# Changing a minibinder against an oyster C-type lectin domain

Target, a C-type lectin domain-containing protein from Ostreidae (possibly one domain of it): MIRIFCFVVLVTVASTERACDNGWLPYNNHCYWLSPSPLSFNNAVDICSKKGSNLIEIKDAAEEKWVFLQSRIRRYKTFWIGLTDVVNQNEYVYSSSGTKPIYTNWDKGQPQIGTKEDCAALPIDRKKWHDYPCSSKLQYICRKPANHYV

Starting binder, 67 residues: MTEEERQIRLALFIRMYERSQRKLARLLAKMRRDGPGGPDAAEDRAFAAYLRDSIEFQQRMIARLRQ

Predicted structure:
């Protein structure tokens, strides 16, 4: 009798949904989609929004390190970060919320003041953030919460 | 997305839209003063086109957030 209860418990199969949809990479309860081709900052924001996601907003060094590795694997040269000063010139804020970042990784002399370069990006060869003309066509990364679950 | 998050994002894109409209208005006034032969004419036309595209993008985002 006791062994029958233990056997029944061991046979229980839980059905789980994938953490991320096909084509999305899981990391730390989020899903990441790396673009196959470059777009302007605004078009990248628009595409990520249509995917139910946001253009990536790098929140800490651990996330940055992982995302940087994924971008290198895909032979990116530079990719957009979800920071812009379009709302208030020379004040970089997250494109999804308008809040200032706590974590930053700007290169020396970046961002440049009083330019037409209003959008943040990460050049792979520099490993540090630079501002670029928002009309530039760069690779981009969309991020959304994972589909599940404890 | 929560209703609060949606309202914050909507306000953000409305501010961006209003800023882009003011930039475009100032640029068009400058282009009228300088005339078609002005030293910045080609650059100013390109930036005006960029600002028009930005305004359209901001309108699309506002519309999406209102749905």
């Amino acid at each position: 009798m006791i062994r029958i209860f233990c056997f029944v418990v061991l046979v229980t199969v839980a059905s789980t949904e994938r953490a991320c949809d096909n084509g999305w990479l899981p990391y730390n309860n989020h899903c990441y989609w790396l673009s196959p081709s470059p777009l302007s900052f605004n078009n990248a924001v628009d595409i990520c929004s249509k995917k139910g996601s946001n253009l990536i907003e790098i929140k800490d060094a651990a996330e940055e390190k992982w995302v940087f590795l994924q971008s290198r694997i895909r032979r990116y040269k530079t990719f957009w970060i979800g920071l812009t000063d379009v709302v208030n010139q020379n004040e970089y804020v997250y494109s999804s919320s308008g809040t200032k970042p706590i974590y930053t990784n700007w290169d020396k002399g970046q961002p440049q003041i009083g330019t037409k370069e209003d959008c943040a990006a990460l050049p792979i060869d520099r490993k540090k953030w630079h501002d670029y003309p928002c009309s530039s066509k760069l690779q981009y990364i969309c991020r959304k919460p994972a589909n599940h679950y404890v | 997305m929560t209703e609060e998050e949606r309202q914050i994002r909507l306000a953000l894109f409305i501010r961006m839209y209003e800023r882009s409209q003011r930039k475009l208005a100032r640029l068009l006034a400058k282009m009228r003063r300088d005339g078609p032969g002005g030293p910045d004419a080609a650059e100013d036309r390109a930036f005006a086109a960029y600002l028009r595209d930005s305004i359209e993008f901001q309108q699309r985002m506002i519309a999406r957030l209102r749905q």

Two binder helices meet the site. Helix 1 lies against the target loops carrying V86, V87 and S95 to G98. Helix 2 follows the target helix from N42 to K50 and also reaches K116, C134 and S135. Structures and outcomes alike are computed: a prediction, not an assay, decides each verdict.

Each step alters the parent, the best design so far. Changed residues always belong to the binder, and the partners they touch belong to the target.

## Step 1: R9V/F57V/R60N

On helix 1, R9 hydrogen-bonds to N54 and the S96 backbone. On helix 2, F57 covers N42, V45 and D46, and R60 forms a salt bridge with D46. Is predicted binding improved by R9V/F57V/R60N?

Result: It appears not; it worsens greatly, and no reliable pose emerges. Removing both arginines and an aromatic ring may cost too many contacts at once.

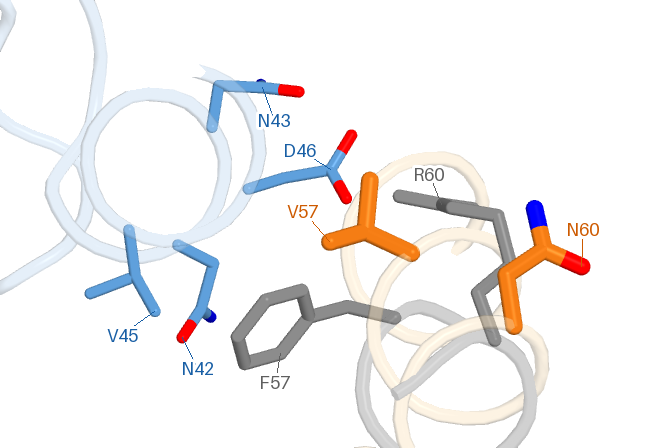
F57V/R60N beside target N42, N43, V45 and D46, with old side chains gray, new ones orange and target residues blue. Each close-up shows one of several predicted models, with close polar atoms joined by dashes; the text follows the consensus of the predictions, so the two can differ.

## Step 2: I8V/R64K

I8, on helix 1, rests against S97. R64, on helix 2, pairs with D46 and hydrogen-bonds to S49, close to the like-charged K50. Should I8V/R64K be considered a predicted gain-of-binding variant?

Result: No, it is expected to lose much of its binding, and its placement is uncertain. Lysine keeps the charge but may miss arginine's hydrogen-bond geometry, though the smaller valine could also matter.

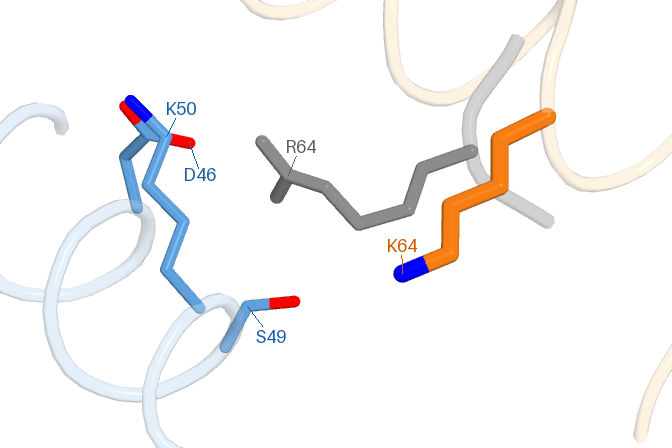
R64K beside target D46, S49 and K50.

## Step 3: R9K/F57V/R60T

R9 bonds to N54 and S96, while F57 and R60 converge on D46. Suppose R9K/F57V/R60T were present. Would the design be a poorer predicted binder?

Result: Yes, a far poorer one, with no dependable pose. Keeping a positive charge at position 9 is not enough to rescue this combination.

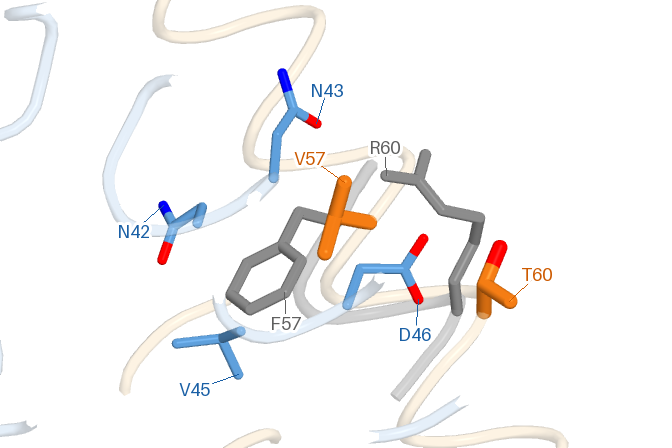
F57V/R60T beside target N42, N43, V45 and D46.

## Step 4: R15L/R19S/R64H

On helix 1, R15 grazes V87, and R19 lies along V86 to Q89, bonding to the D85 and V86 backbone. R64 holds D46 and S49. Does R15L/R19S/R64H leave modelled binding better or worse than the parent's?

Result: Much worse, and the binder cannot be placed reliably. Serine and histidine probably lack the reach of the arginines they replace.

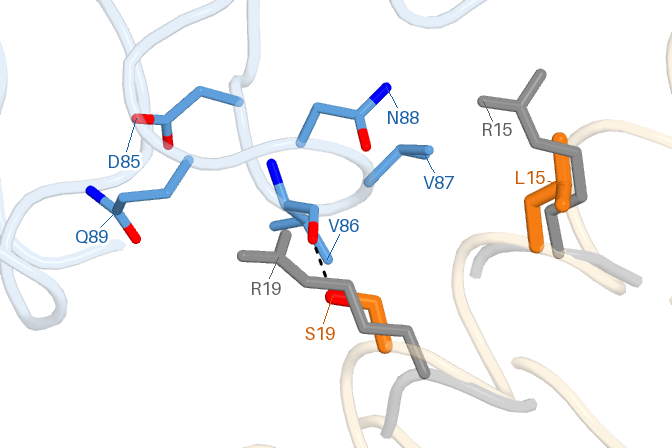
R15L/R19S beside target D85 to Q89.

## Step 5: L12M/R19I/R64E

L12, on helix 1, sits against V87, S97 and G98. R19 bonds to loop backbone, and R64 pairs with D46. Is L12M/R19I/R64E likely to hurt the predicted interaction?

Result: Yes, severely, leaving no trustworthy pose. Isoleucine's side chain cannot hydrogen-bond, and glutamate would bring a negative charge near D46; either could contribute.

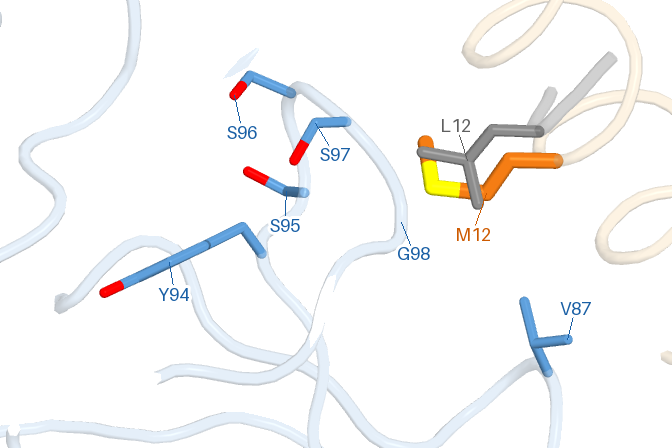
L12M beside target V87 and Y94 to G98.

## Step 6: E43R/F57L/M61F

Along helix 2, E43 forms a salt bridge with K116, F57 covers N42, V45 and D46, and M61 touches S49. Does E43R/F57L/M61F lose or gain predicted affinity?

Result: It loses a great deal, and its position is unresolved. Repulsion between the new arginine and target K116 is plausible, but cannot be separated from the other changes.

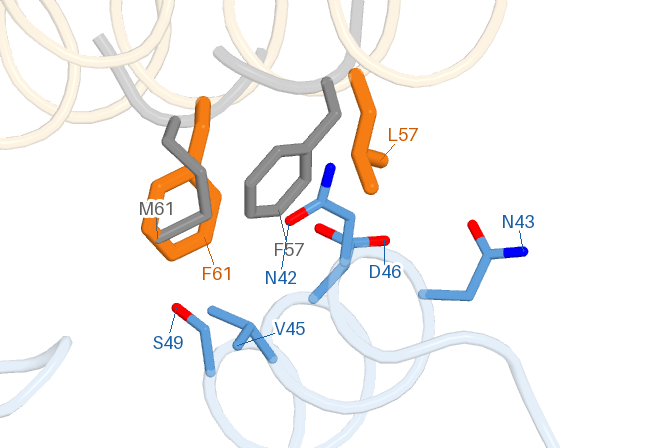
F57L/M61F beside target N42, N43, V45, D46 and S49.

## Step 7: I8T/F13Y/Q58Y

On helix 1, I8 rests on S97 and F13 skims S95. Q58, on helix 2, has no steady partner. Is predicted binding improved by I8T/F13Y/Q58Y?

Result: It appears so, and this becomes the parent. T8 keeps the S97 contact, Y13 brushes V45 and S95, and Y58 brushes N42 and V86. Binder K23 gains a salt bridge with D118, while M61 eases off S49. These light new contacts do not clearly explain the gain.

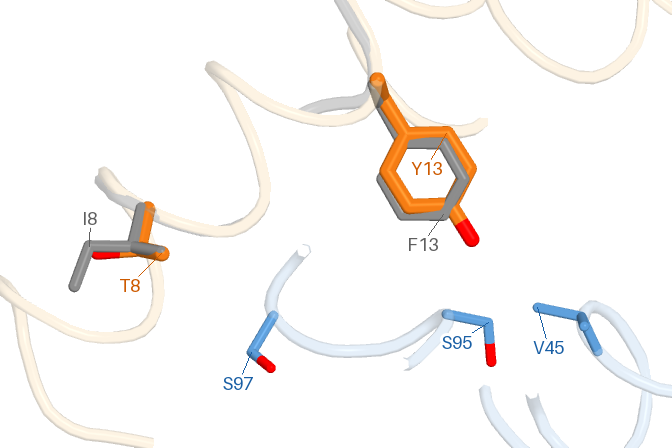
I8T/F13Y beside target V45, S95 and S97.

## Step 8: R15T/S54R

R15 now lies against V87, and S54, on helix 2, hydrogen-bonds to N42. Should R15T/S54R be considered a predicted gain-of-binding variant?

Result: No, computed binding falls sharply, with no credible pose. Arginine may be too large for the space beside target N42, and threonine may fall short of V87.

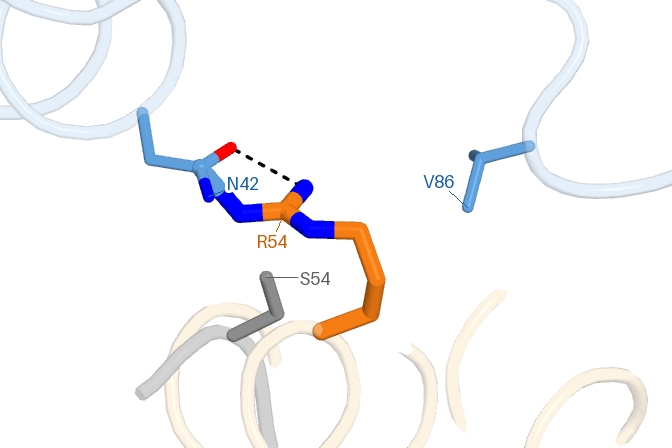
S54R beside target N42 and V86.

## Step 9: R15S/M61L/R64S

R15 contacts V87, M61 grazes D46 and S49, and R64 bonds to both of those. Suppose R15S/M61L/R64S were present. Would the design be a poorer predicted binder?

Result: Yes, a much poorer one, without a settled placement. Losing R64's salt bridge is a reasonable suspect, though it is not tested alone.

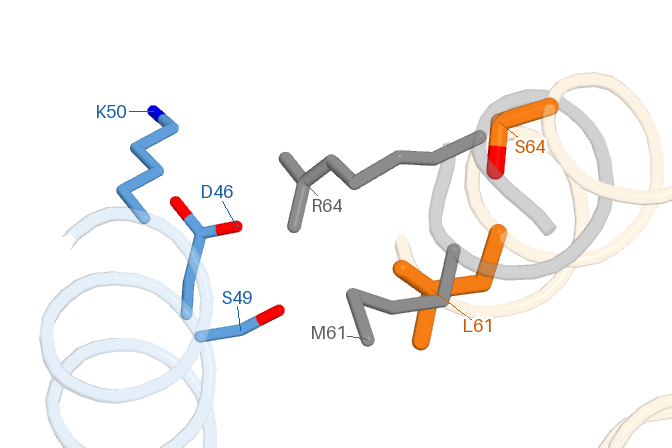
M61L/R64S beside target D46, S49 and K50.

## Step 10: R19K/F57A

R19 bonds to Q89 and the D85 and V86 backbone, while F57 covers N42, V45 and D46. Does R19K/F57A leave modelled binding better or worse than the parent's?

Result: Better, and both changes carry forward. K19 bonds to the V86 and V87 backbone, and A57 touches D46. Binder Y13 gains a hydrogen bond to the S95 backbone, and Y50 one to N42. K23 switches from D118 to E117, R15 leaves V87, and R64's charge no longer crowds K50.

Smaller side chains may let the helices settle differently. The F57 ring is evidently dispensable here, so its loss alone is a weak explanation for steps 1, 3 and 6.

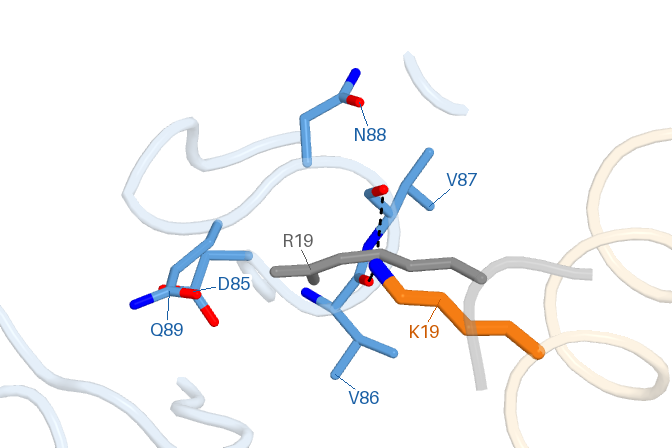
R19K beside target D85 to Q89.

## Step 11: L51Y/D53E

On helix 2, L51 only just reaches E117, and D53 only just reaches N43. Is L51Y/D53E likely to hurt the predicted interaction?

Result: Yes, it likely hurts it. Yet E53 hydrogen-bonds to S40 and N43, K19 gains contact with V86, and Y51 still skims E117. The contacts do not explain the loss.

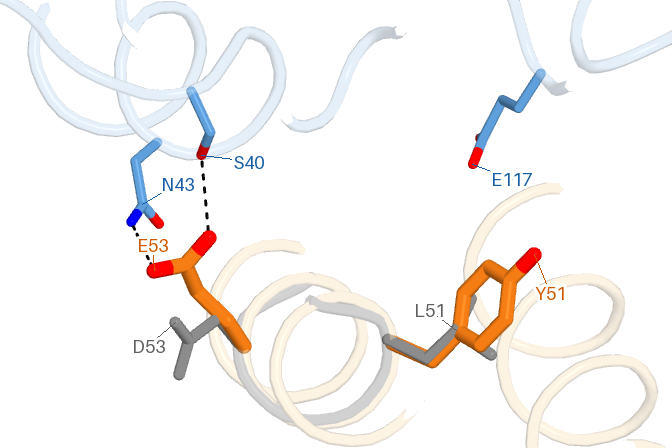
L51Y/D53E beside target S40, N43 and E117.

## Step 12: Y50S/D53V/R64Q

Y50, on helix 2, bonds to N42 and E117 and lies over C134 and S135. D53 grazes N43, and R64 holds D46 and S49. Does Y50S/D53V/R64Q lose or gain predicted affinity?

Result: It loses heavily, and no reliable pose remains. Removing the ring and the arginine's charge probably loosens helix 2 at two separate points.

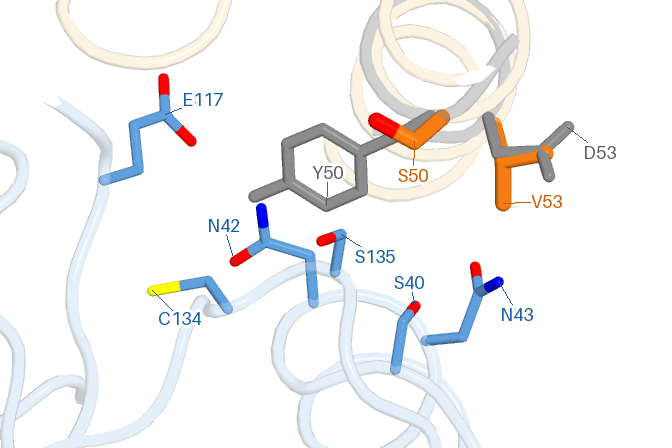
Y50S/D53V, laid onto the parent's pose, beside target S40, N42, N43, E117, C134 and S135.

## Step 13: R9Q/Y50H/D53E

R9 bonds to N54 and S96, Y50 bonds to N42 and E117, and D53 brushes N43. Is predicted binding improved by R9Q/Y50H/D53E?

Result: It appears so, and all three changes enter the parent. Q9 rests on S96 without arginine's hydrogen bonds. H50 keeps E117, C134 and S135, and E53 bonds to S40 and N43. Binder T8, Y13 and F47 gain packing against S97, V45 and E117 respectively, while A57 leaves D46.

Glutamate's extra reach may help, but it makes the same bonds in step 11, so its companions seem to matter.

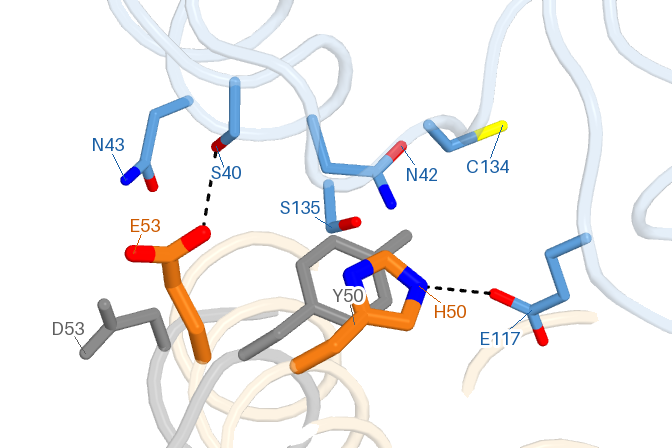
Y50H/D53E beside target S40, N42, N43, E117, C134 and S135.

## Step 14: Q9G/L12F/E43A

Q9 touches S96, L12 sits on S97 and G98, and E43 pairs with K116. Should Q9G/L12F/E43A be considered a predicted gain-of-binding variant?

Result: No, it is expected to lose binding. F12 additionally reaches V87, V93 and S95, but G9 hardly meets S96 and A43 has no steady partner. Binder Y13 also leaves V45, and R60 loses a bond to N43. The missing salt bridge and glycine's poor helix propensity may outweigh the added packing.

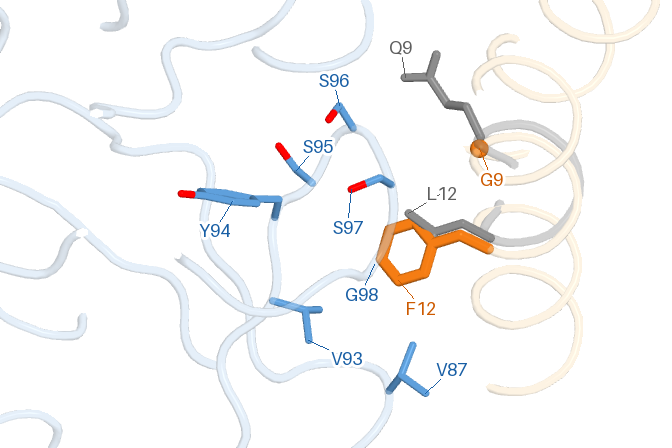
Q9G/L12F beside target V87 and V93 to G98.

## Step 15: H50Y/L51Y/Y58Q

H50 bonds to E117 and covers C134 and S135, L51 skims E117, and Y58 now lies against N42 and bonds to it. Suppose H50Y/L51Y/Y58Q were present. Would the design be a poorer predicted binder?

Result: Yes, a far poorer one, with an uncertain pose. Two changes restore starting residues, while L51Y recurs from step 11. That casts suspicion on Y51, though losing the ring at position 58 may also count.

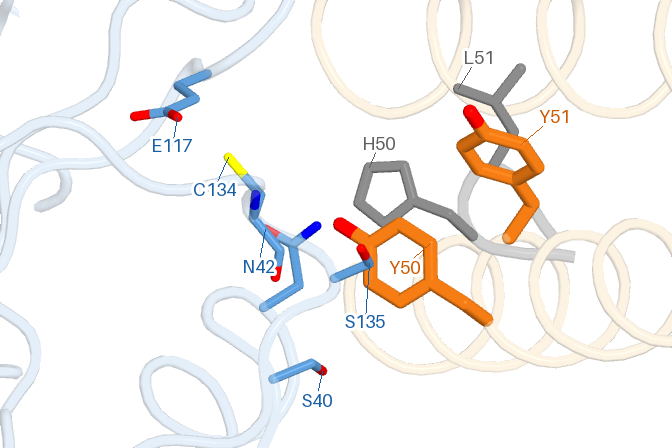
H50Y/L51Y beside target S40, N42, E117, C134 and S135.

## Step 16: F47W/Y58F

F47, on helix 2, lies against K116 and E117, and Y58 bonds to N42. Does F47W/Y58F leave modelled binding better or worse than the parent's?

Result: Neither; predicted binding looks about equal, and the parent stays. W47 keeps the same partners, and F58 rests on N42 without the hydrogen bond. The ring may matter more than its hydroxyl, unless the two changes offset each other.

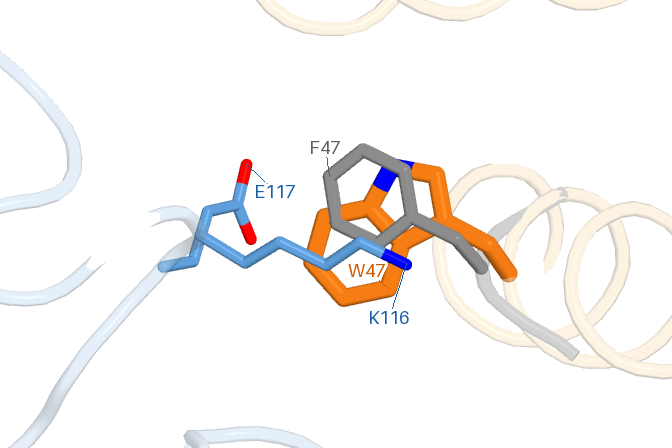
F47W beside target K116 and E117.

## Step 17: L12Q/R64G

L12 covers S97 and G98. R64 bonds to D46 and S49 and lies along K50. Is L12Q/R64G likely to hurt the predicted interaction?

Result: Yes, greatly, and the binder finds no dependable placement. Glutamine makes a nonpolar contact polar, and glycine removes a side chain entirely, so both helices may lose their hold.

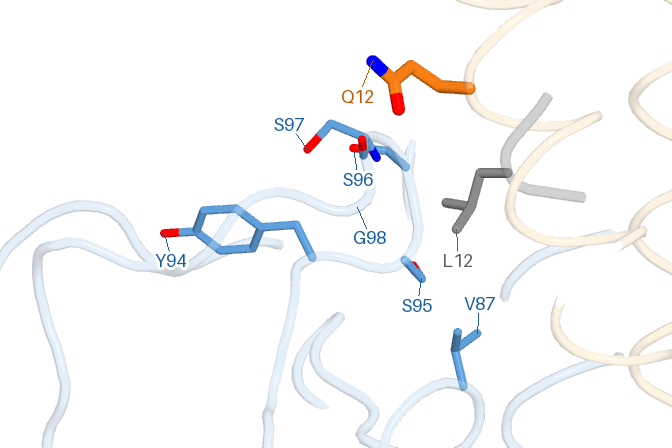
L12Q beside target V87 and Y94 to G98.

## Step 18: K19R/K23I/F47W

On helix 1, K19 bonds to the V87 backbone and K23 pairs with E117. F47 contacts K116 and E117. Does K19R/K23I/F47W lose or gain predicted affinity?

Result: It loses a great deal, and the pose shifts. R19 now meets D46, S49 and K50, W47 lands on P145, and I23 has no steady partner. Binder M16 loses V86, and E53 its bond to S40. Since R19 and W47 are each tolerated earlier, losing K23's salt bridge is the likeliest cause, though unproven.

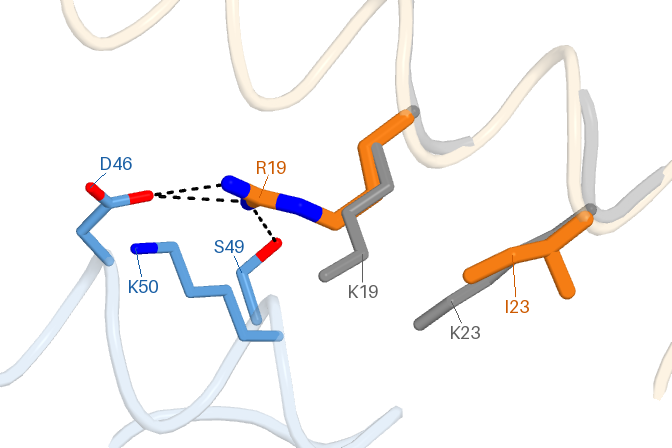
K19R/K23I, with the parent laid onto the new pose, beside target D46, S49 and K50.

## What this target wants from a binder

The best design comes from step 13 and is predicted to bind far better than the start. It carries I8T/R9Q/F13Y/R19K/Y50H/D53E/F57A/Q58Y.

Final sequence: MTEEERQTQLALYIRMYEKSQRKLARLLAKMRRDGPGGPDAAEDRAFAAHLRESIEAYQRMIARLRQ

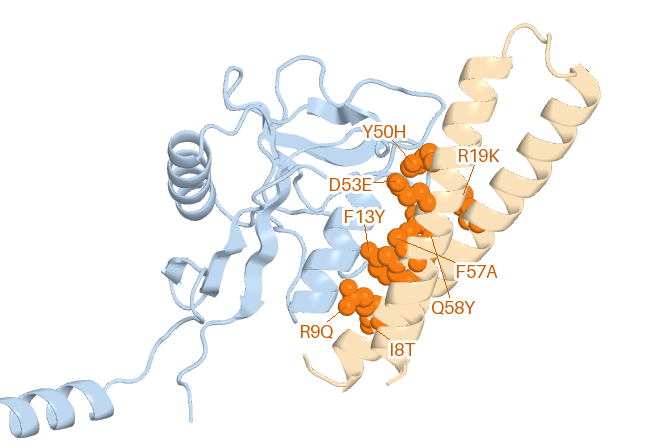
The whole final complex, with the target pale blue, the binder pale orange and side chains that differ from the start as orange spheres.

On helix 2, the predictions favor polar side chains matched to the target helix: R60 and R64 at D46, E53 reaching S40 and N43, and small S54 and A57 beside N42. A ring at position 58 also meets N42, and M61 covers V45, D46 and S49. Toward the loops, they favor acidic E43 opposite K116, an aromatic residue at 47, and H50 against E117, C134 and S135.

On helix 1, they favor polar T8 and Q9 beside S97 and S96, nonpolar L12 and M16 against the loops, Y13 and K19 bonding to backbone, and positive K23 opposite E117.

The predictions argue most consistently against replacing R64, since every variant that does so fares far worse. They also discourage losing the charge at 23 or 43, tyrosine at 51, arginine at 54, and serine or isoleucine at 19. Because changes always come in groups, each preference remains an inference.